Student: The target is a bacterial carboxymuconolactone decarboxylase family protein.

Target sequence: MSKTENGEKILSILNPGAAEQVKALLNDIAPDFAKIFVEFPFGTIYARENLDLRSREIATLAALVTKGTAPGEIKTHIVCALNAGLTREEIVEIIMQMAVYAGFPEAISGLALAKEVFTELDAQ

Starting nanobody, numbered sequentially: EVQLVESGGGQVETGGSLRLSCQASGSTFDLKVMAWFRQRPGKEREFVATIQLNTGIRTYGSSVKGRFTISRDNAKSTVYLQMNSLKPEDTAVYYCYAASLDDESWGQGTQVTVSS

Predicted starting complex, target first:
């Protein structure tokens, strides 16, 4: 399976439609980057077997909440974490833990974003 | 290891509706996602709709959002695509897709033709 094909499979499981959305957003100005978005994070890094997708999403959420600069990516990866098998309670725990290692503002902002995602999913 | 059989395609007038079905058989307990893709004449295959089987999270392509609905039958590993307000641009071969962490499968496709 090519890196593109493997990345598309992983994305179909974790973040359905993401490859299509990135293409629609960027194809006119950065078409190669849309391909790289599929191939490298998912087809290359996430595809490595020594760490499962659940654990990868825990690490990803911790990093994104700590940085705090990409709220859209935080919301995206909360959905990915659910699809990787984390519970809502586990996601809340991961974000709360960042109060210790990033700061209370980062943790509170992450929790607000998680609430938004859970509310949106409950409305489906 | 997973076999997918589509049904429900056919010919319909603009504004009409069709319901596609995809039944998965074989080693279905490990499936994480089922989806619909389509290939319009002279175009690349494109994403239509998906449902994550553990969470029920559904996502749609922009051209079908609000008109198409993906759903599933919990007991049978079957997914459906309800297609309403059909347009000639929806004419395509519709493919069922299923994936697990280890593998993925495609159906043979079912033709949908929307006449003016």

Tutor: All the structures and outcomes we discuss are a model's predictions, plausible but untested by experiment.

Student: The first candidate puts leucine in place of the binder's Ile57, which rests against target Leu121, and asparagine in place of Ser100, which grazes target Lys9 and Ile13. What happens?

Tutor: By the model, it is less likely to bind than the start, which stays our reference, the best design so far. Leu57 adds target Val79 and new backbone hydrogen bonds form elsewhere, but binder Thr55 loses its hydrogen bond to target Asn83. That loss may outweigh the gains.

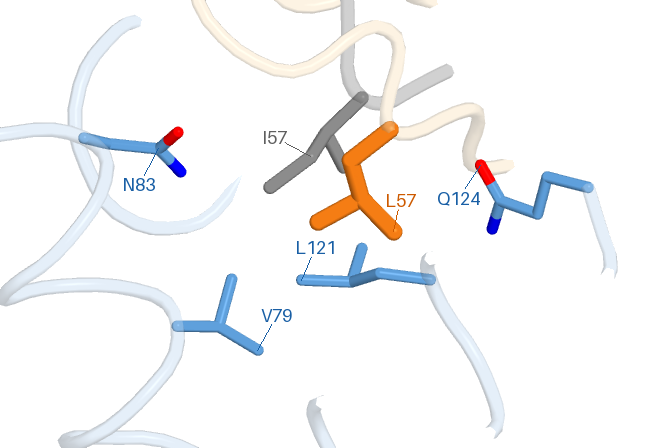
Leucine (orange) in place of Ile57 (gray), with target Val79, Asn83 and Leu121 in blue. Throughout, dashed lines are the polar contacts of just the one model drawn; the text counts only contacts that most of the models share.

Student: What about tryptophan in place of Val33, which lies against target Ser12 and Ile13, with lysine in place of Ser100?

Tutor: Binding becomes far less likely, and the model finds no reliable placement. Tryptophan may be too bulky there, though the lysine could contribute.

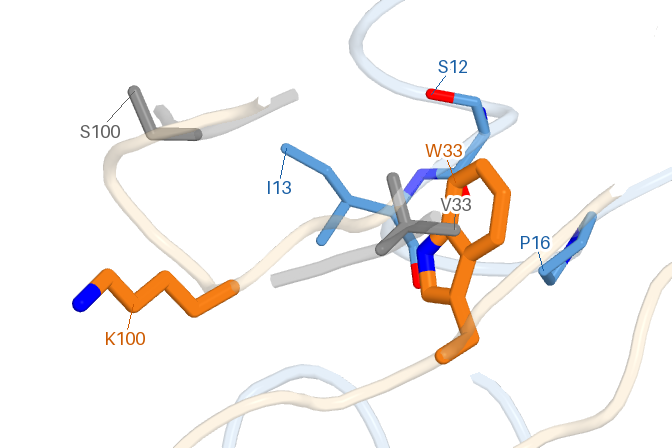
Tryptophan in place of Val33 and lysine in place of Ser100, with target Ser12, Ile13 and Pro16.

Student: And aspartate in place of Thr50, which touches target Pro16?

Tutor: That alone makes predicted binding far less likely, with no convincing complex. Burying a charge against proline's nonpolar ring is probably costly.

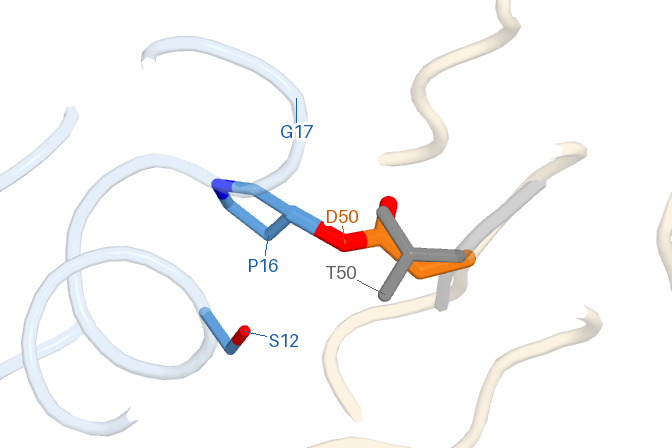
Aspartate in place of Thr50, with target Ser12, Pro16 and Gly17.

Student: Binder Gln52 hydrogen-bonds to the backbone of target Asn83. Suppose we have leucine in place of Gln52 and phenylalanine in place of Ile57, beside target Leu121?

Tutor: The model rates this far less likely to bind and cannot settle on an arrangement. Leucine's side chain cannot hydrogen-bond, and phenylalanine may crowd its neighbors.

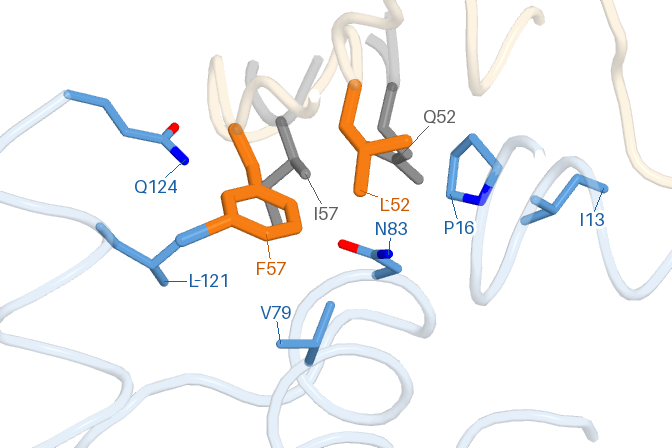
Leucine in place of Gln52 and phenylalanine in place of Ile57, with target Asn83 and Leu121.

Student: What if leucine in place of Gln52 comes with methionine in place of Arg58, whose backbone bonds to target Gln124?

Tutor: Again the candidate is far less likely to bind, with an uncertain modelled position. The shared leucine is the natural suspect, but neither candidate isolates it.

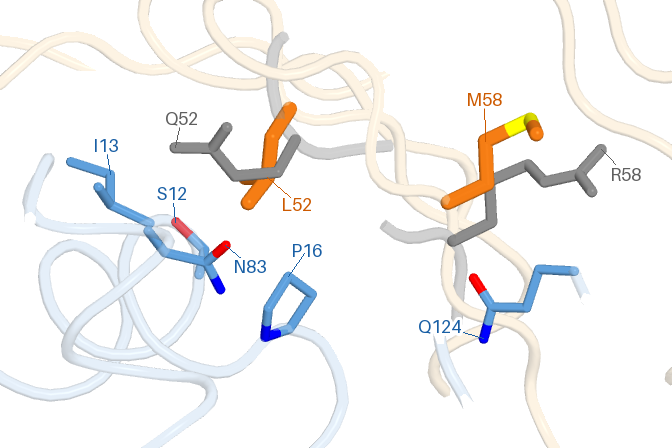
Leucine in place of Gln52 and methionine in place of Arg58, with target Asn83 and Gln124.

Student: How about just lysine in place of Arg58, next to target Gln124?

Tutor: The predicted chance of binding is about the same, so the reference stands. The bond to target Gln124 survives, presumably because it uses the binder's backbone.

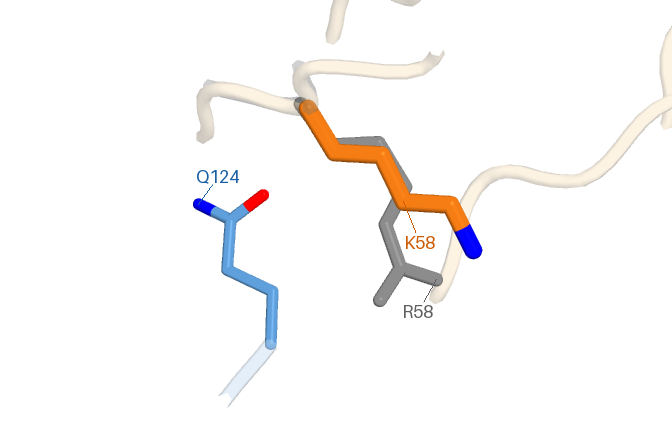
Lysine in place of Arg58, with target Gln124.

Student: Next is asparagine in place of Gly56, which brushes target Gln124, and serine in place of Ala99, which brushes target Lys9 and Ser12.

Tutor: This one is less likely to bind, by the model. Ser99 gains a hydrogen bond to target Ser12 and Asn56 stays peripheral, so the contacts don't explain the decline.

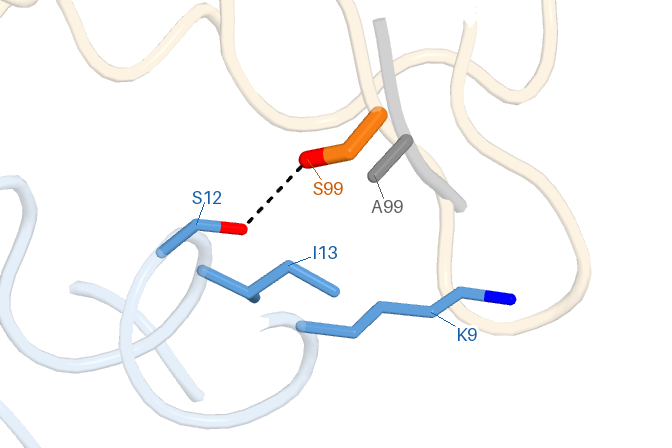
Serine in place of Ala99, with target Lys9, Ser12 and Ile13.

Student: What of tyrosine in place of Thr55, the partner of target Asn83, and histidine in place of Leu101, whose backbone bonds to target Lys9?

Tutor: Binding is predicted to be far less likely, and no dependable structure emerges. A large ring may not fit where threonine meets the target, although histidine may share the blame.

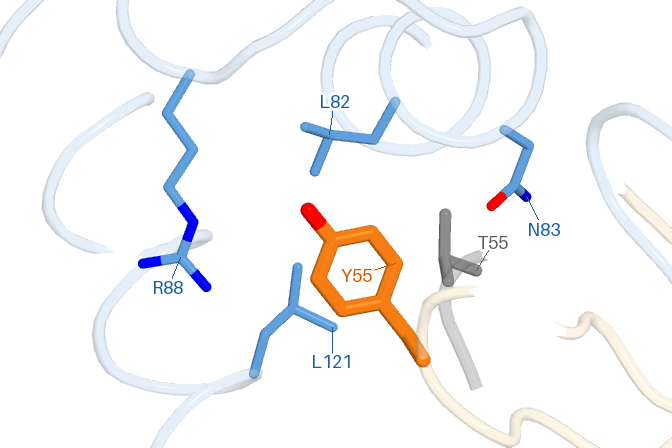
Tyrosine in place of Thr55, with target Leu82, Asn83 and Arg88.

Student: And leucine in place of Thr55 by itself, facing target Asn83?

Tutor: It too is far less likely to bind, with no clear placement in the model. This suggests that position 55 needs a compact side chain able to hydrogen-bond.

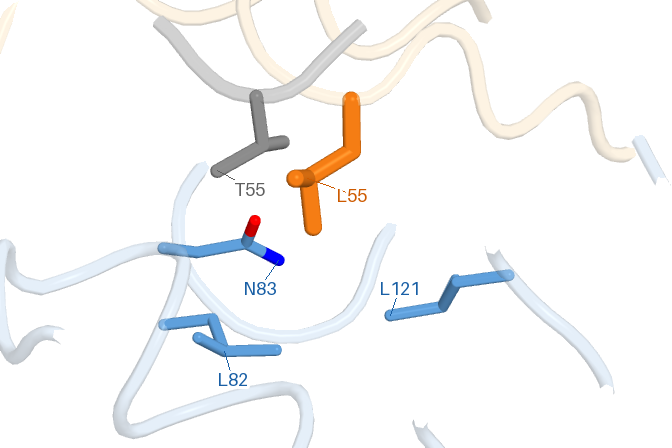
Leucine in place of Thr55, with target Leu82, Asn83 and Leu121.

Student: Suppose lysine in place of Arg58 returns, with glutamate in place of Asp103, which hardly reaches target Lys9?

Tutor: The model sees essentially no difference, and neither substitution is kept. Both preserve charge and contacts, which probably explains it.

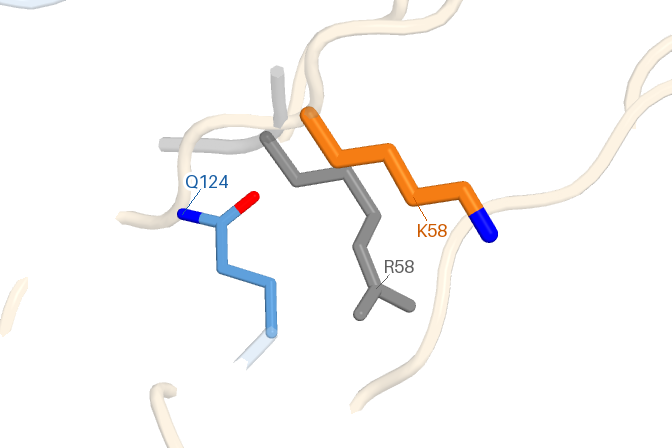
Lysine in place of Arg58, shown with target Gln124.

Student: Then tryptophan in place of Tyr97, which leans on target Ser12, with threonine in place of the peripheral Ser100?

Tutor: The computed likelihood of binding falls. Trp97 still meets target Ser12, but binder Arg58 loses its bond to target Gln124. Perhaps the larger ring shifts how the nanobody sits.

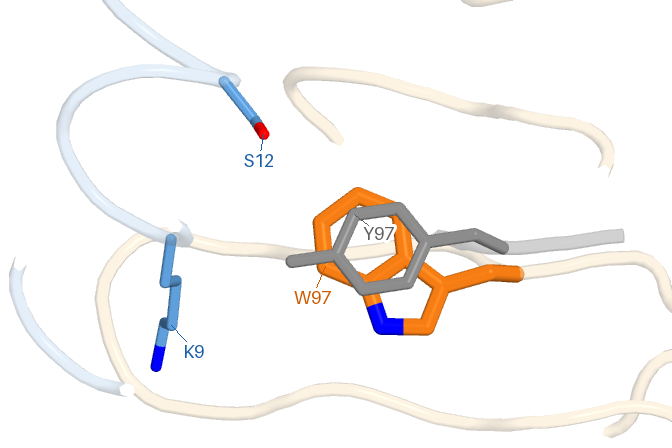
Tryptophan in place of Tyr97, with target Lys9 and Ser12.

Student: What about asparagine in place of Thr55, bonded to target Asn83, and phenylalanine in place of Asp103, near target Lys9?

Tutor: This candidate is more likely to bind, by the model, and becomes the reference. Asn55 keeps the bond to target Asn83 and adds one to the backbone of target Leu82, while Phe103 makes little contact. Binder Gln52 moves its hydrogen bond to the backbone of target Ile13, and binder Glu46 no longer sits near the like-charged target Glu20. Asparagine's amide, both donor and acceptor, plausibly helps, but the substitutions come together.

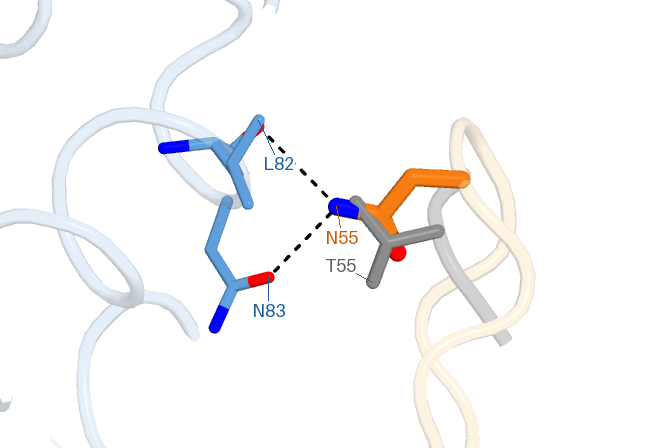
Asparagine in place of Thr55, with target Leu82 and Asn83.

Student: Binder Tyr97 now also hydrogen-bonds to target Ser12. What follows from valine in place of Tyr97 and proline in place of the outlying Phe103?

Tutor: The pair makes binding far less likely, and the model gives no trustworthy complex. Valine lacks tyrosine's reach and hydroxyl, and proline may distort the CDR3 loop.

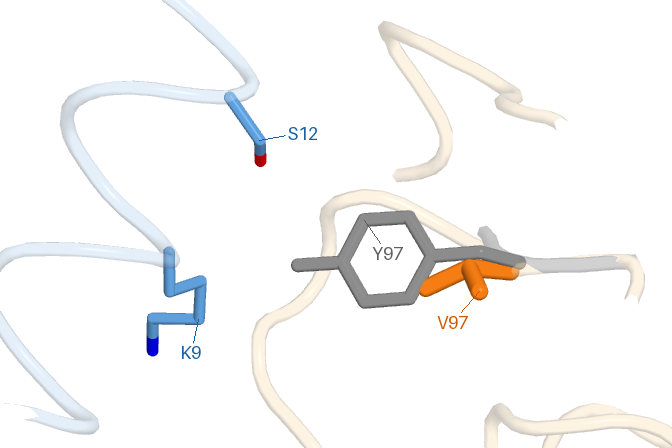
Valine in place of Tyr97, overlaid on the earlier design's pose, with target Lys9 and Ser12.

Student: Now take asparagine in place of Gln52, which contacts target Ile13 and Asn83, and aspartate in place of Glu104, which touches target Met1 and Lys9.

Tutor: Predicted binding is more likely, and both substitutions enter the reference. Asn52 only skims target Ile13 and Asn83, and Asp104 retains just target Lys9. Shorter side chains of the same chemistry may fit more easily, but the contacts offer no clear reason.

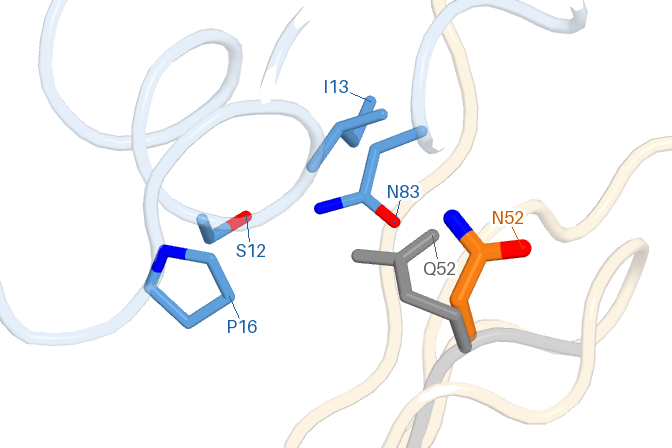
Asparagine in place of Gln52, with target Ile13, Pro16 and Asn83.

Student: How does leucine in place of Asn55, bonded to target Leu82 and Asn83, fare with methionine in place of the peripheral Ser100?

Tutor: It is far less likely to bind, according to the model, which cannot place it reliably. This echoes the earlier leucine at 55 and points to lost hydrogen bonding.

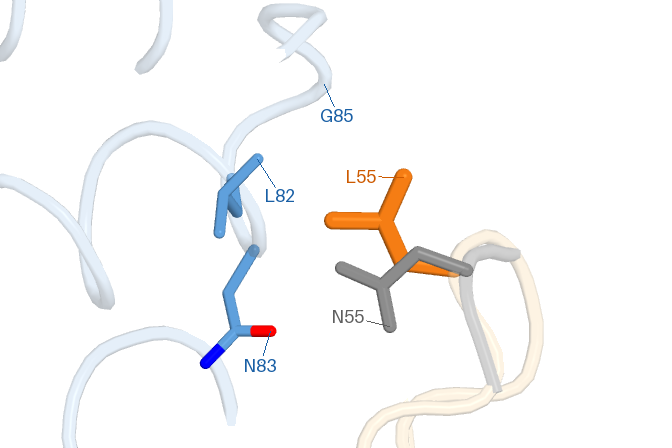
Leucine in place of Asn55, overlaid on the earlier design's pose, with target Leu82 and Asn83.

Student: And isoleucine in place of Val33, against target Ile13, with leucine in place of Ile57, against target Leu82 and Leu121?

Tutor: The model makes that less likely to bind. Ile33 adds target Ser12, but Leu57 loses target Leu82, and hydrogen bonds to target Asn83 and Gln124 disappear. Both candidates with Leu57 lose the bond from position 55 to target Asn83, so isoleucine's shape may help seat this CDR2 loop.

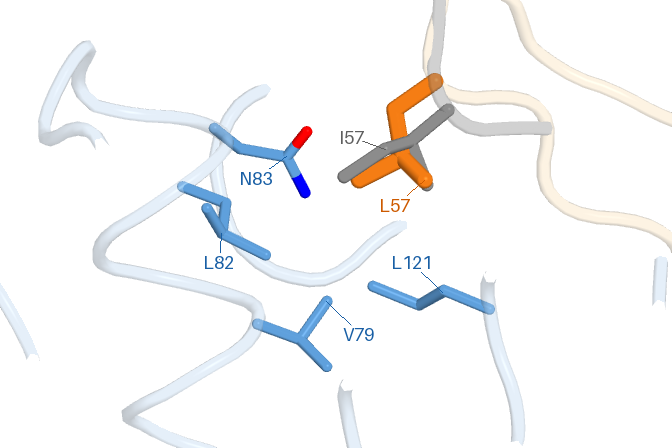
Leucine in place of Ile57, with target Leu82, Asn83 and Leu121.

Student: What does serine in place of Thr50 do, against target Pro16?

Tutor: It makes binding more likely in the prediction, giving a new reference. Ser50 still touches target Pro16, and binder Phe37 now reaches target Glu20. Dropping a methyl group may let the framework settle closer.

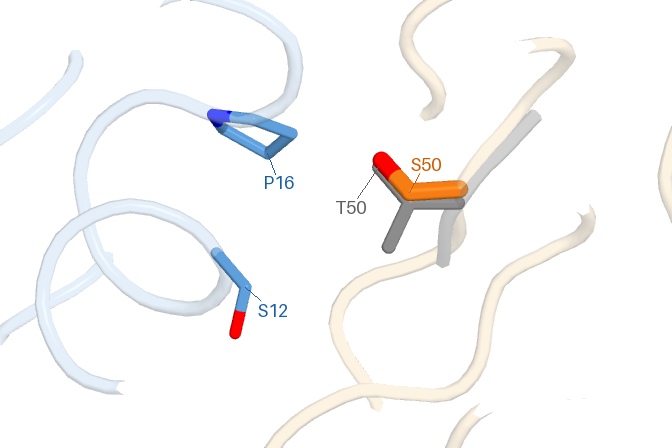
Serine in place of Thr50, with target Ser12 and Pro16.

Student: Consider glycine in place of Val33, beside target Ile13, and proline in place of Leu101, whose backbone bonds to target Lys9.

Tutor: By the model, binding is less likely. Pro101 keeps that bond and adds contact with target Ile13 and Leu53, but Gly33 has no stable partner. Binder Phe37 leaves target Glu20, and binder Tyr97 loses its bond to target Ser12. Removing valine may leave a gap.

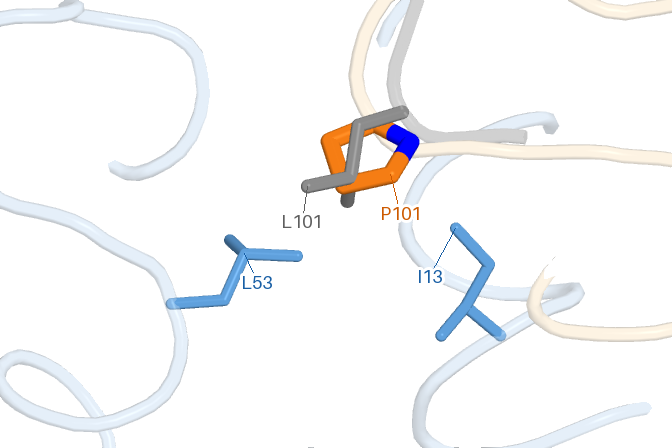
Proline in place of Leu101, with target Ile13 and Leu53.

Student: And serine in place of Val33, with threonine in place of Ser50, facing target Ile13 and Pro16 respectively?

Tutor: That is also predicted less likely to bind. Ser33 bonds to the backbone of target Ser12, but the binder loses the same Phe37 and Tyr97 interactions. Restoring threonine undoes an earlier gain, so Ser33's own effect is unclear.

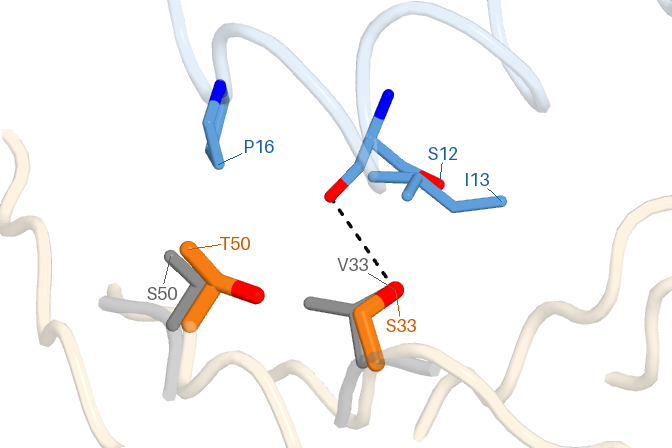
Serine in place of Val33 and threonine in place of Ser50, with target Ser12, Ile13 and Pro16.

Student: Which design is best overall?

Tutor: The reference carrying Ser50, Asn52, Asn55, Phe103 and Asp104. The model is confident of its interface and finds it far more likely to bind than the start.

Its sequence is: EVQLVESGGGQVETGGSLRLSCQASGSTFDLKVMAWFRQRPGKEREFVASINLNNGIRTYGSSVKGRFTISRDNAKSTVYLQMNSLKPEDTAVYYCYAASLDFDSWGQGTQVTVSS

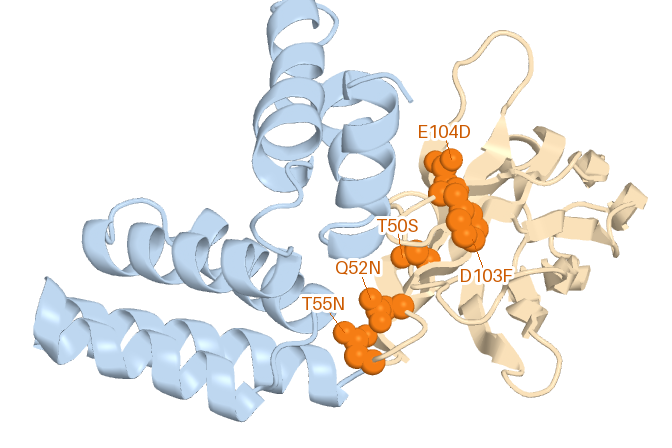
The whole final complex, with the target pale blue, the binder pale orange and the substituted side chains as orange spheres.

Student: So what does this target want from a binder?

Tutor: The predictions favor compact polar side chains around target Asn83. In the final design, binder Asn52 and Asn55 both hydrogen-bond to it, and Asn55 also reaches the backbone of target Leu82. Beside them, binder Ile57 suits the nonpolar target Leu82 and Leu121.

Target Pro16 favors a small, uncharged residue at binder position 50, flanked by Phe47 and Thr59. Target Ile13 is covered by binder Lys32 and the small, nonpolar Val33 and Ala99, while binder Tyr97 offers a ring and a hydroxyl to target Ser12. The binder's framework contributes too, with Phe37 against target Glu20 and Glu44 in a salt bridge with target Lys23. Binder positions 58 and 101 bond through their backbones.

The predictions disfavor aspartate at 50 and leucine at 55 most clearly. With less certainty, since these substitutions come in pairs, they also argue against leucine at 52, tyrosine at 55, and replacing the binder's Val33, Ile57 or Tyr97.